Q: The surface in question lies on hypoxanthine phosphoribosyltransferase, where a helix, nearby strands and several loops are covered by a 68-residue minibinder.

The target sequence is: MINNDIKNVLISKEEIENKVKELGEEINKDYKNKNLLLVCILKGSLMFMADLMKNVDIYIEIDFMGVSSYGNSIVSSGQVRIMKDLDMCVEGKDILIIEDIIDTGVTLNYICNYIRSKGARSVEIMTLLDKPSGRKVEIEPKYKGFKVGNEFVVGYGLDYAEKYRNLPYIGVLDESVYK

The starting binder is: GLPGETPGEDAEEDRVFYAAVRDFLAIMMALLRGERPDPEAERRLRAALARYAESNDYQELKEAYEKL

Predicted structure:
């Protein structure tokens, strides 16, 4: 049973729902009358993006990027691989990147600069989870859901070995699963 | 693929997954605007969810779709 691998619930389903509502209202306030494009970073941000969109009342456009994570790319150089690029033109638009977690910030720093180079009017980041102690580059999300420590977290789009993404909460993975 | 892998097969699965995400997001945007979703997008998404039911990526997409 997937829940048996979870040491404890760190952030409940209800806490996530409340936070996502708050974040959606911040978007409604800050991006009113702007040409906003939400960019979902796959694969971890899908559940967050879907719930967030239900709480955004202003006009938006949406797109997504598929990027390779640390384990599938050359990370020592700070480069990432774009597995699926944007379909929409970003020139002149206000871009809000939707991310599940920021740890090192290396991937997101690359993506932000990439999108800026394509002529975006602005590029900001909304992350559900923030691990600022893990930063390896200077990057600051404009919007942050929850600050997390060194816990090994899974659920609500966050995975270990492509598992646990479908949990409706964020839990701490039992150490026996990864040793 | 090289030692026992088939890169073309992995690339095909990725393309199918990204197409399913595109269909999901289009359906969601239509519903939020009070519009009828494209029936073909719904048909394609349901087919992908059925075909890849054991994939963890598709399980997440399925959960998101069922909340609509």
């Amino acid at each position: 049973m997937i829940n048996n691998d979870i040491k404890n619930v760190l952030i409940s389903k209800e806490e996530i729902e409340n936070k996502v509502k708050e974040l959606g209202e911040e978007i409604n306030k800050d991006y009113k009358n702007k040409n906003l494009l939400l960019v979902c970073i796959l694969k971890g941000s899908l559940m967050f993006m879907a719930d967030l969109m239900k709480n955004v009342d202003i006009y938006i456009e949406i797109d997504f990027m598929g990027v390779s994570s640390y384990g599938n790319s050359i990370v020592s150089s700070g480069q990432v691989r774009i597995m699926k690029d944007l379909d929409m033109c970003v020139e002149g638009k206000d871009i809000l990147i939707i991310e599940d977690i920021i740890d090192t910030g290396v991937t997101l720093n690359y993506i932000c600069n990439y999108i800026r180079s394509k002529g975006a009017r602005s590029v900001e980041i909304m992350t559900l989870l923030d691990k600022p102690s893990g930063r390896k580059v200077e990057i600051e999300p404009k919007y942050k859901g929850f600050k997390v420590g060194n816990e090994f977290v899974v659920g609500y789009g966050l995975d270990y070995a492509e598992k646990y993404r479908n949990l409706p909460y964020i839990g701490v993975l039992d150490e026996s699963v990864y040793k | 693929g090289l030692p026992g892998e088939t890169p073309g097969e992995d690339a095909e699965e990725d393309r199918v997954f990204y197409a399913a995400v595109r269909d999901f997001l289009a359906i969601m945007m239509a519903l939020l605007r009070g519009e009828r979703p494209d029936p073909e997008a719904e048909r394609r998404l349901r087919a992908a969810l059925a075909r890849y039911a054991e994939s963890n990526d598709y399980q997440e997409l399925k959960e998101a779709y069922e909340k609509l």

How do the two meet?

A: All structures and outcomes here come from computational prediction, not from laboratory measurement. The binder's first helix lies across a hydrophobic patch that includes target Leu42, Leu46, Met53 and Phe64. Its third helix reaches target Met47 and charged residues such as Lys43, Asp51 and Arg165. Each step is compared with the parent sequence, meaning the best design so far.

Q: What happens on changing binder glutamate 60 to isoleucine?

A: The modelled interaction gets much stronger, and this becomes the parent sequence. In the third helix, glutamate rests against target Met47 and Arg165 and hydrogen-bonds to the Met47 backbone. Isoleucine gives up that bond, keeps both neighbors and adds target Asn166. A nonpolar side chain probably suits the spot beside Met47 better than a charge that must shed water.

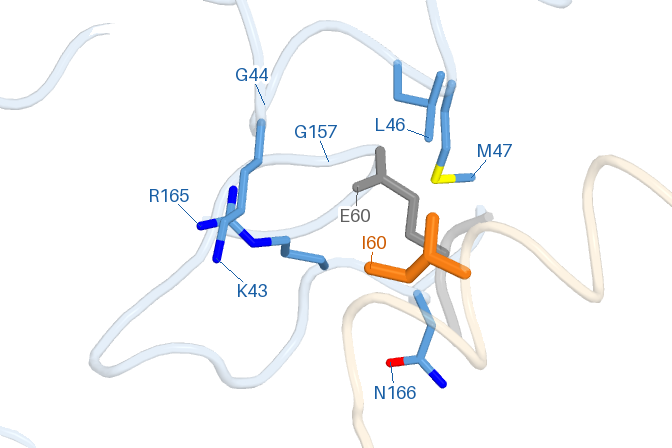
Binder glutamate 60 (gray) to isoleucine (orange), with target residues including Met47, Arg165 and Asn166 in blue. Each close-up shows one of several predicted models, with close polar atoms joined by dashes; some don't hold up in repeat predictions, and the text doesn't count them.

Q: And binder phenylalanine 17 to valine?

A: That is predicted to be strongly deleterious, so phenylalanine stays. Its ring, in the first helix, lies against target Lys43. Valine may be too short to fill that space, but the variant cannot be placed reliably on the target, so its contacts are unknown.

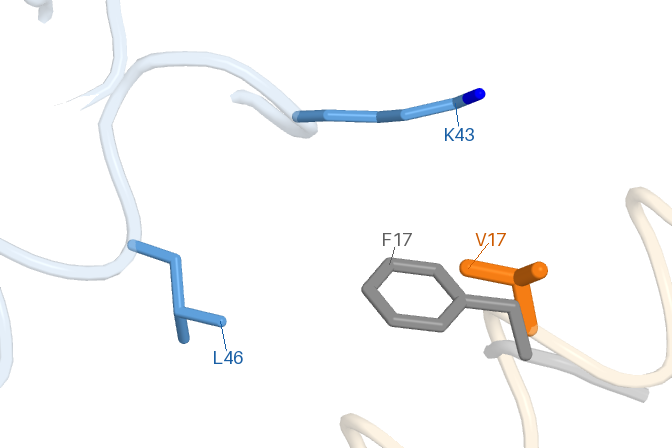
Binder phenylalanine 17 to valine, with target Lys43 and Leu46.

Q: What about binder leucine 32 to valine?

A: This variant is expected to be a much weaker binder and is set aside. Leucine, in the first helix, sits against target Met53, whereas valine only grazes Met53, Lys54 and Val56. The shorter side chain apparently lacks the reach, and valine is also less suited to helices.

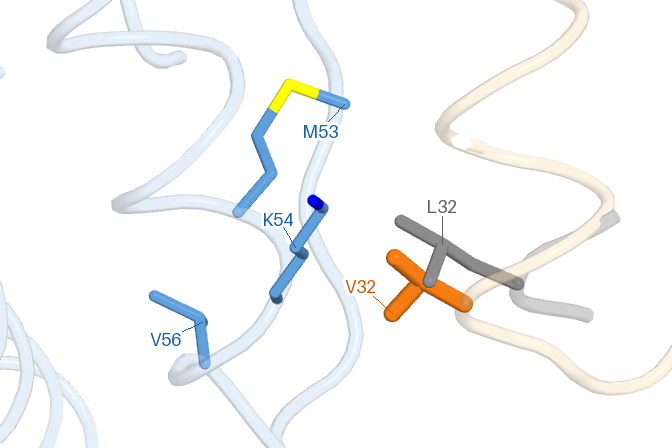
Binder leucine 32 to valine, with target Met53, Lys54 and Val56.

Q: How does binder methionine 28 to tyrosine fare?

A: It is computed to be highly unfavorable, and the parent sequence stands. Methionine extends from the first helix to Ala50, Met53 and Lys54 on the target's helix. The prediction settles on no dependable arrangement with tyrosine, so crowding by its large ring is only a possible explanation.

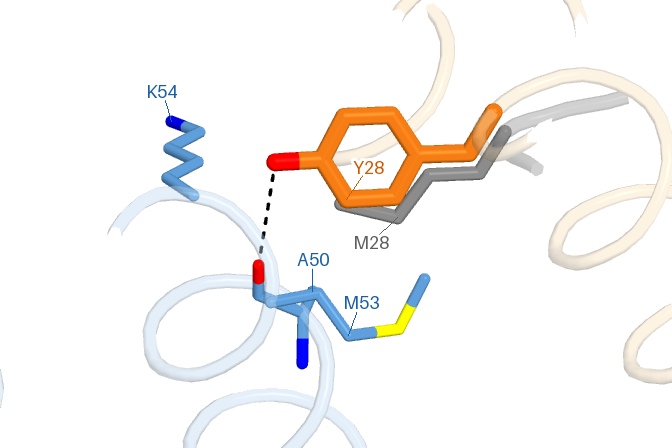
Binder methionine 28 to tyrosine, with target Ala50, Met53 and Lys54.

Q: What comes of binder glutamate 63 to leucine?

A: The change is predicted to be beneficial and is carried forward. Glutamate, in the third helix, hardly reaches target Asn166, while leucine settles against it. Closer packing on this loop may account for the gain.

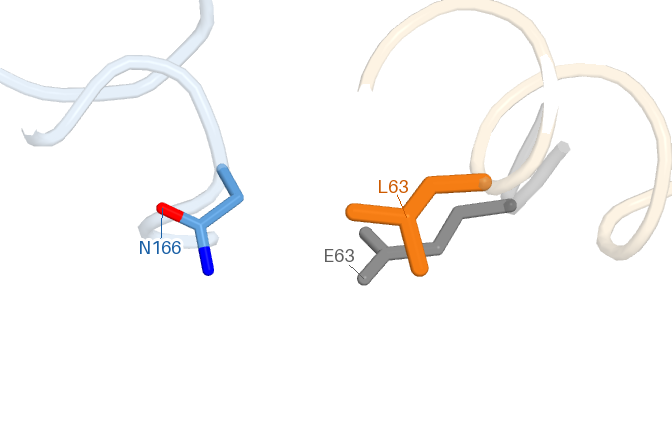
Binder glutamate 63 to leucine, with target Asn166.

Q: And binder methionine 28 to histidine?

A: Histidine is superior by the score and joins the parent sequence. It keeps methionine's contacts with target Ala50, Met53 and Lys54 and adds a hydrogen bond to the Ala50 backbone. Its compact ring plausibly fits where tyrosine's does not. A close approach of like charges, binder Lys67 and target Lys54, also disappears in this model.

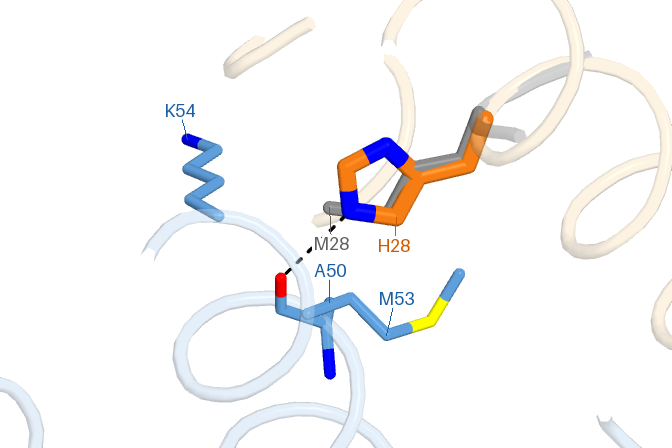
Binder methionine 28 to histidine, with target Ala50, Met53 and Lys54.

Q: What does binder glutamate 13 to arginine do?

A: It is predicted to be neutral and is not kept. Neither side chain makes a lasting target contact from this first-helix position, which may be why reversing the charge matters little. Elsewhere, binder Phe17 regains its contact with target Lys43.

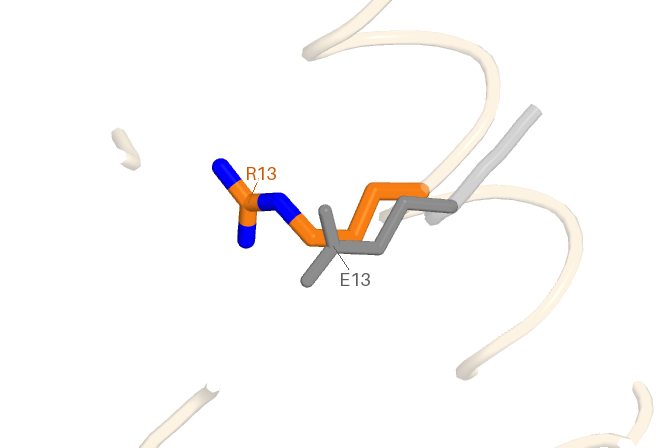
Binder glutamate 13 to arginine, with no target residue near enough to be drawn.

Q: How about binder isoleucine 60 to methionine?

A: This step is computed to be favorable, and methionine is retained. It keeps isoleucine's contacts with target Met47, Arg165 and Asn166 and also reaches Leu46, suggesting that a longer, flexible chain fills the site better.

Other contacts shift too. Binder Asp14 gains a salt bridge to target Lys43, and binder Phe17 and Val21 pick up target Lys43 and Leu46, respectively. Binder Leu32 loses touch with target Lys54, and binder Asn56 loses its hydrogen bond to the backbone of target Glu162.

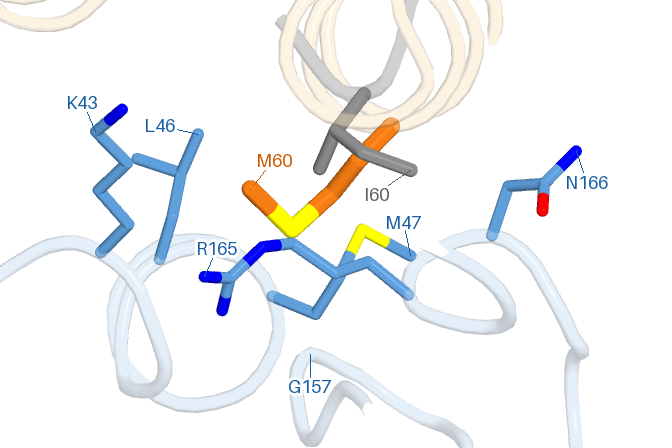
Binder isoleucine 60 to methionine, with target Leu46, Met47, Arg165 and Asn166.

Q: What follows from binder lysine 67 to aspartate?

A: The modelled interaction is about as strong as before, so lysine remains. From the third helix, lysine forms a salt bridge with target Asp51 but sits near the positive Lys54. Aspartate pairs with Lys54 and adds a backbone hydrogen bond to it, but sits near the negative Asp51. Either charge seems to bring both attraction and repulsion.

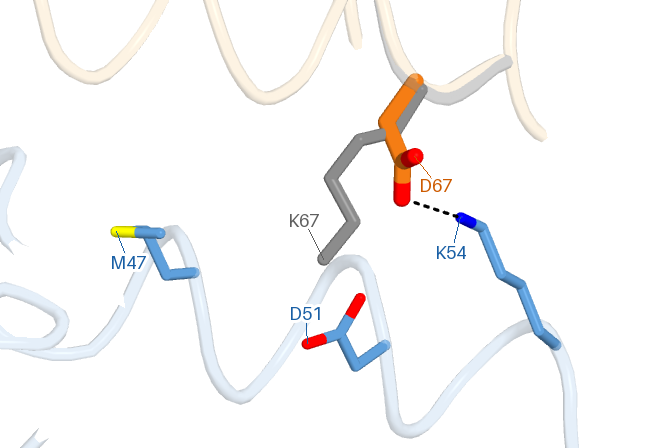
Binder lysine 67 to aspartate, with target Met47, Asp51 and Lys54.

Q: What about binder glutamate 13 to arginine on the current parent sequence?

A: Again the prediction is neutral, and glutamate stays. It has no stable target partner, and arginine merely brushes target Glu162. The backbone of binder Gly1 also gains a hydrogen bond to Glu162, without evident benefit.

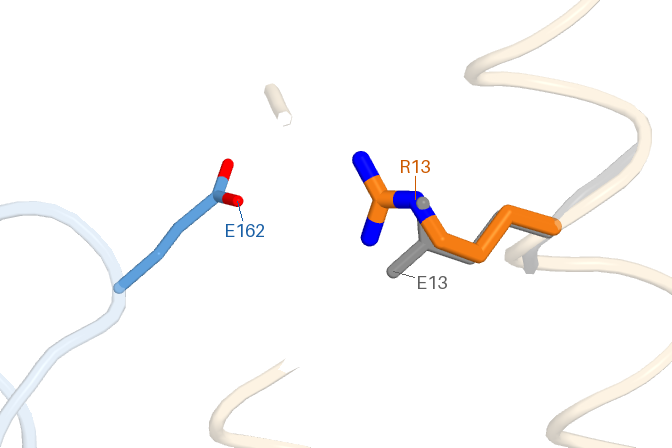
Binder glutamate 13 to arginine, with target Glu162.

Q: And binder leucine 63 to glutamate?

A: The two are about level by the score, so leucine is kept. Its packing against target Asn166 dwindles to a glancing touch with glutamate. These contacts do not explain why leucine helps earlier yet is dispensable now, though the intervening changes at binder positions 28 and 60 may make it matter less.

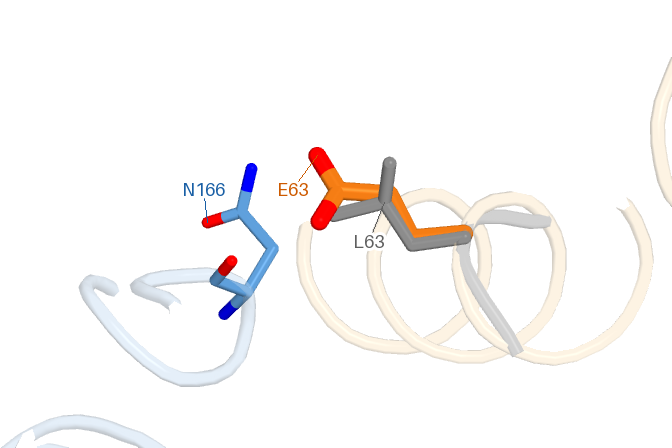
Binder leucine 63 to glutamate, with target Asn166.

Q: How does binder alanine 64 to leucine turn out?

A: It is computed to make little difference and is not adopted. Alanine, in the third helix, only skims target Met47 and Ala50, while leucine presses against both and against Leu46. Binder Leu32 also regains target Lys54. However, binder Phe24 and Leu61 lose target Leu46, and binder Gln59 loses target Asn166, so gains and losses may cancel.

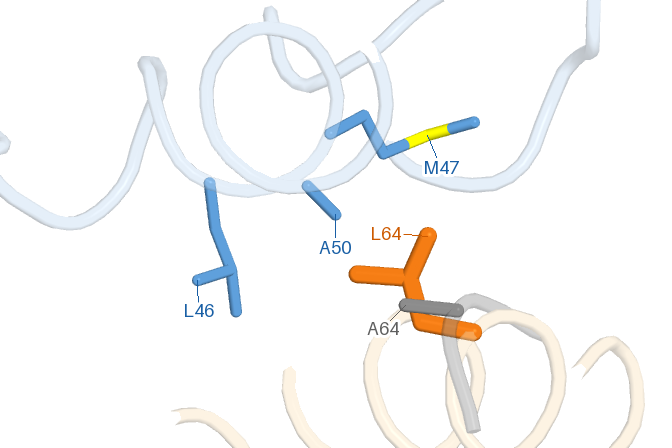
Binder alanine 64 to leucine, with target Leu46, Met47 and Ala50.

Q: What is the effect of binder methionine 60 to glutamate?

A: The modelled interaction gets weaker, and methionine holds its place. Glutamate still meets target Met47 and Arg165 but no longer Leu46 or Asn166. Among other shifts, binder Val21 loses target Leu46 and binder Leu25 loses target Met53. Together with the isoleucine result, this suggests a site that prefers nonpolar bulk.

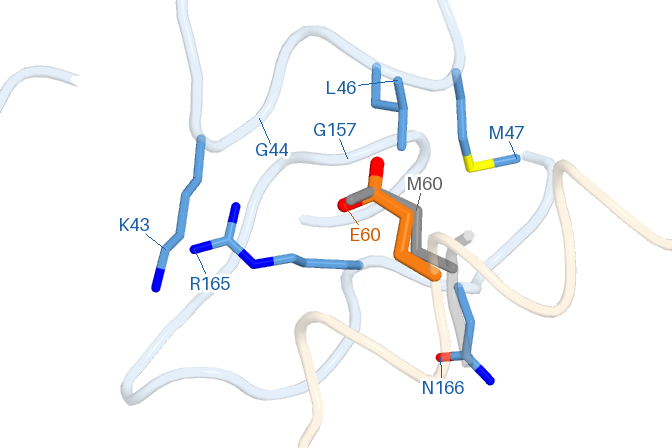
Binder methionine 60 to glutamate, with target Leu46, Met47, Arg165 and Asn166.

Q: And binder leucine 32 to isoleucine?

A: The variant is expected to bind about equally well, and leucine stays. Both side chains lean on target Met53, although binder Gln59 loses its contact with target Asn166. Isoleucine branches near the backbone just as valine does, so valine's penalty more likely reflects size than branching.

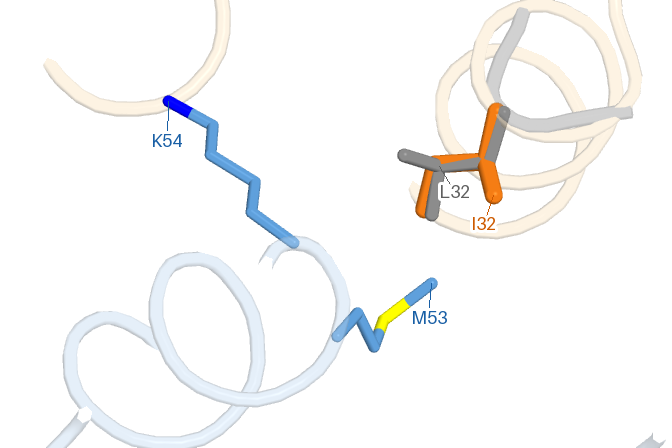
Binder leucine 32 to isoleucine, with target Met53 and Lys54.

Q: What about binder aspartate 14 to glutamate?

A: This change is predicted to be neutral, leaving the parent sequence as it is. Aspartate, in the first helix, forms a salt bridge with target Lys43, whereas glutamate makes only faint contact with target Met83. That salt bridge therefore appears to contribute little.

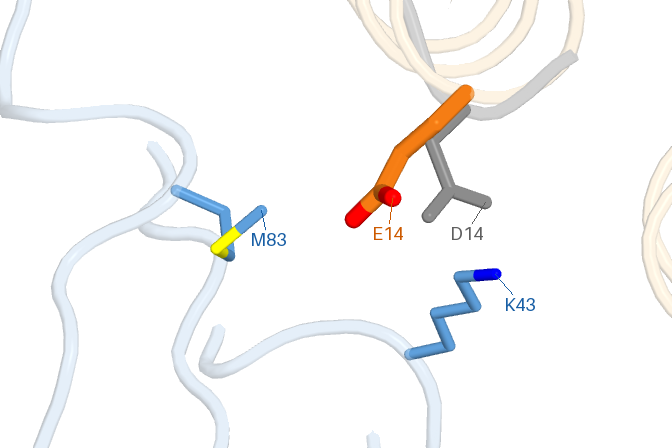
Binder aspartate 14 to glutamate, with target Lys43 and Met83.

Q: Which design ranks highest overall?

A: The one that combines methionine 28 to histidine, glutamate 60 to methionine and glutamate 63 to leucine. It is expected to be a much stronger binder than the start, and its interface is predicted with confidence.

Its sequence is: GLPGETPGEDAEEDRVFYAAVRDFLAIHMALLRGERPDPEAERRLRAALARYAESNDYQMLKLAYEKL

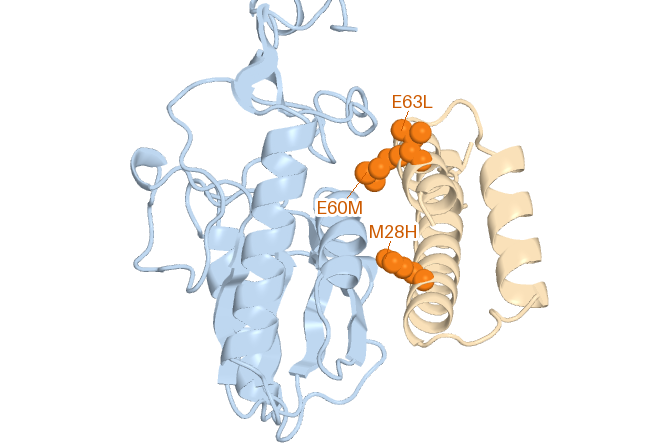
The whole final complex, with the target in pale blue, the binder in pale orange and the side chains that differ from the start as orange spheres.

Q: What does this target want from a binder?

A: The predictions favor well-fitted side chains along the target's helix. Binder position 60 does best with methionine, followed by isoleucine, beside target Met47. Position 28 favors histidine, which packs while hydrogen-bonding to the backbone of target Ala50. Position 32 takes leucine or isoleucine against target Met53, and position 17 favors phenylalanine beside target Lys43. Leucine at 63 helps in one background only.

Binder Tyr18, Val21, Phe24, Leu25, Met29 and Leu61 supply further hydrophobic packing, while Arg22, Arg33, Asn56 and Asp57 add polar contacts, though no step tests these positions.

The predictions argue against glutamate at binder position 60, valine at 17 or 32, and tyrosine at 28. They show little to gain from reversing the charge at 13 or 67, lengthening the acid at 14, or adding bulk at 64 where neighboring residues already cover the target.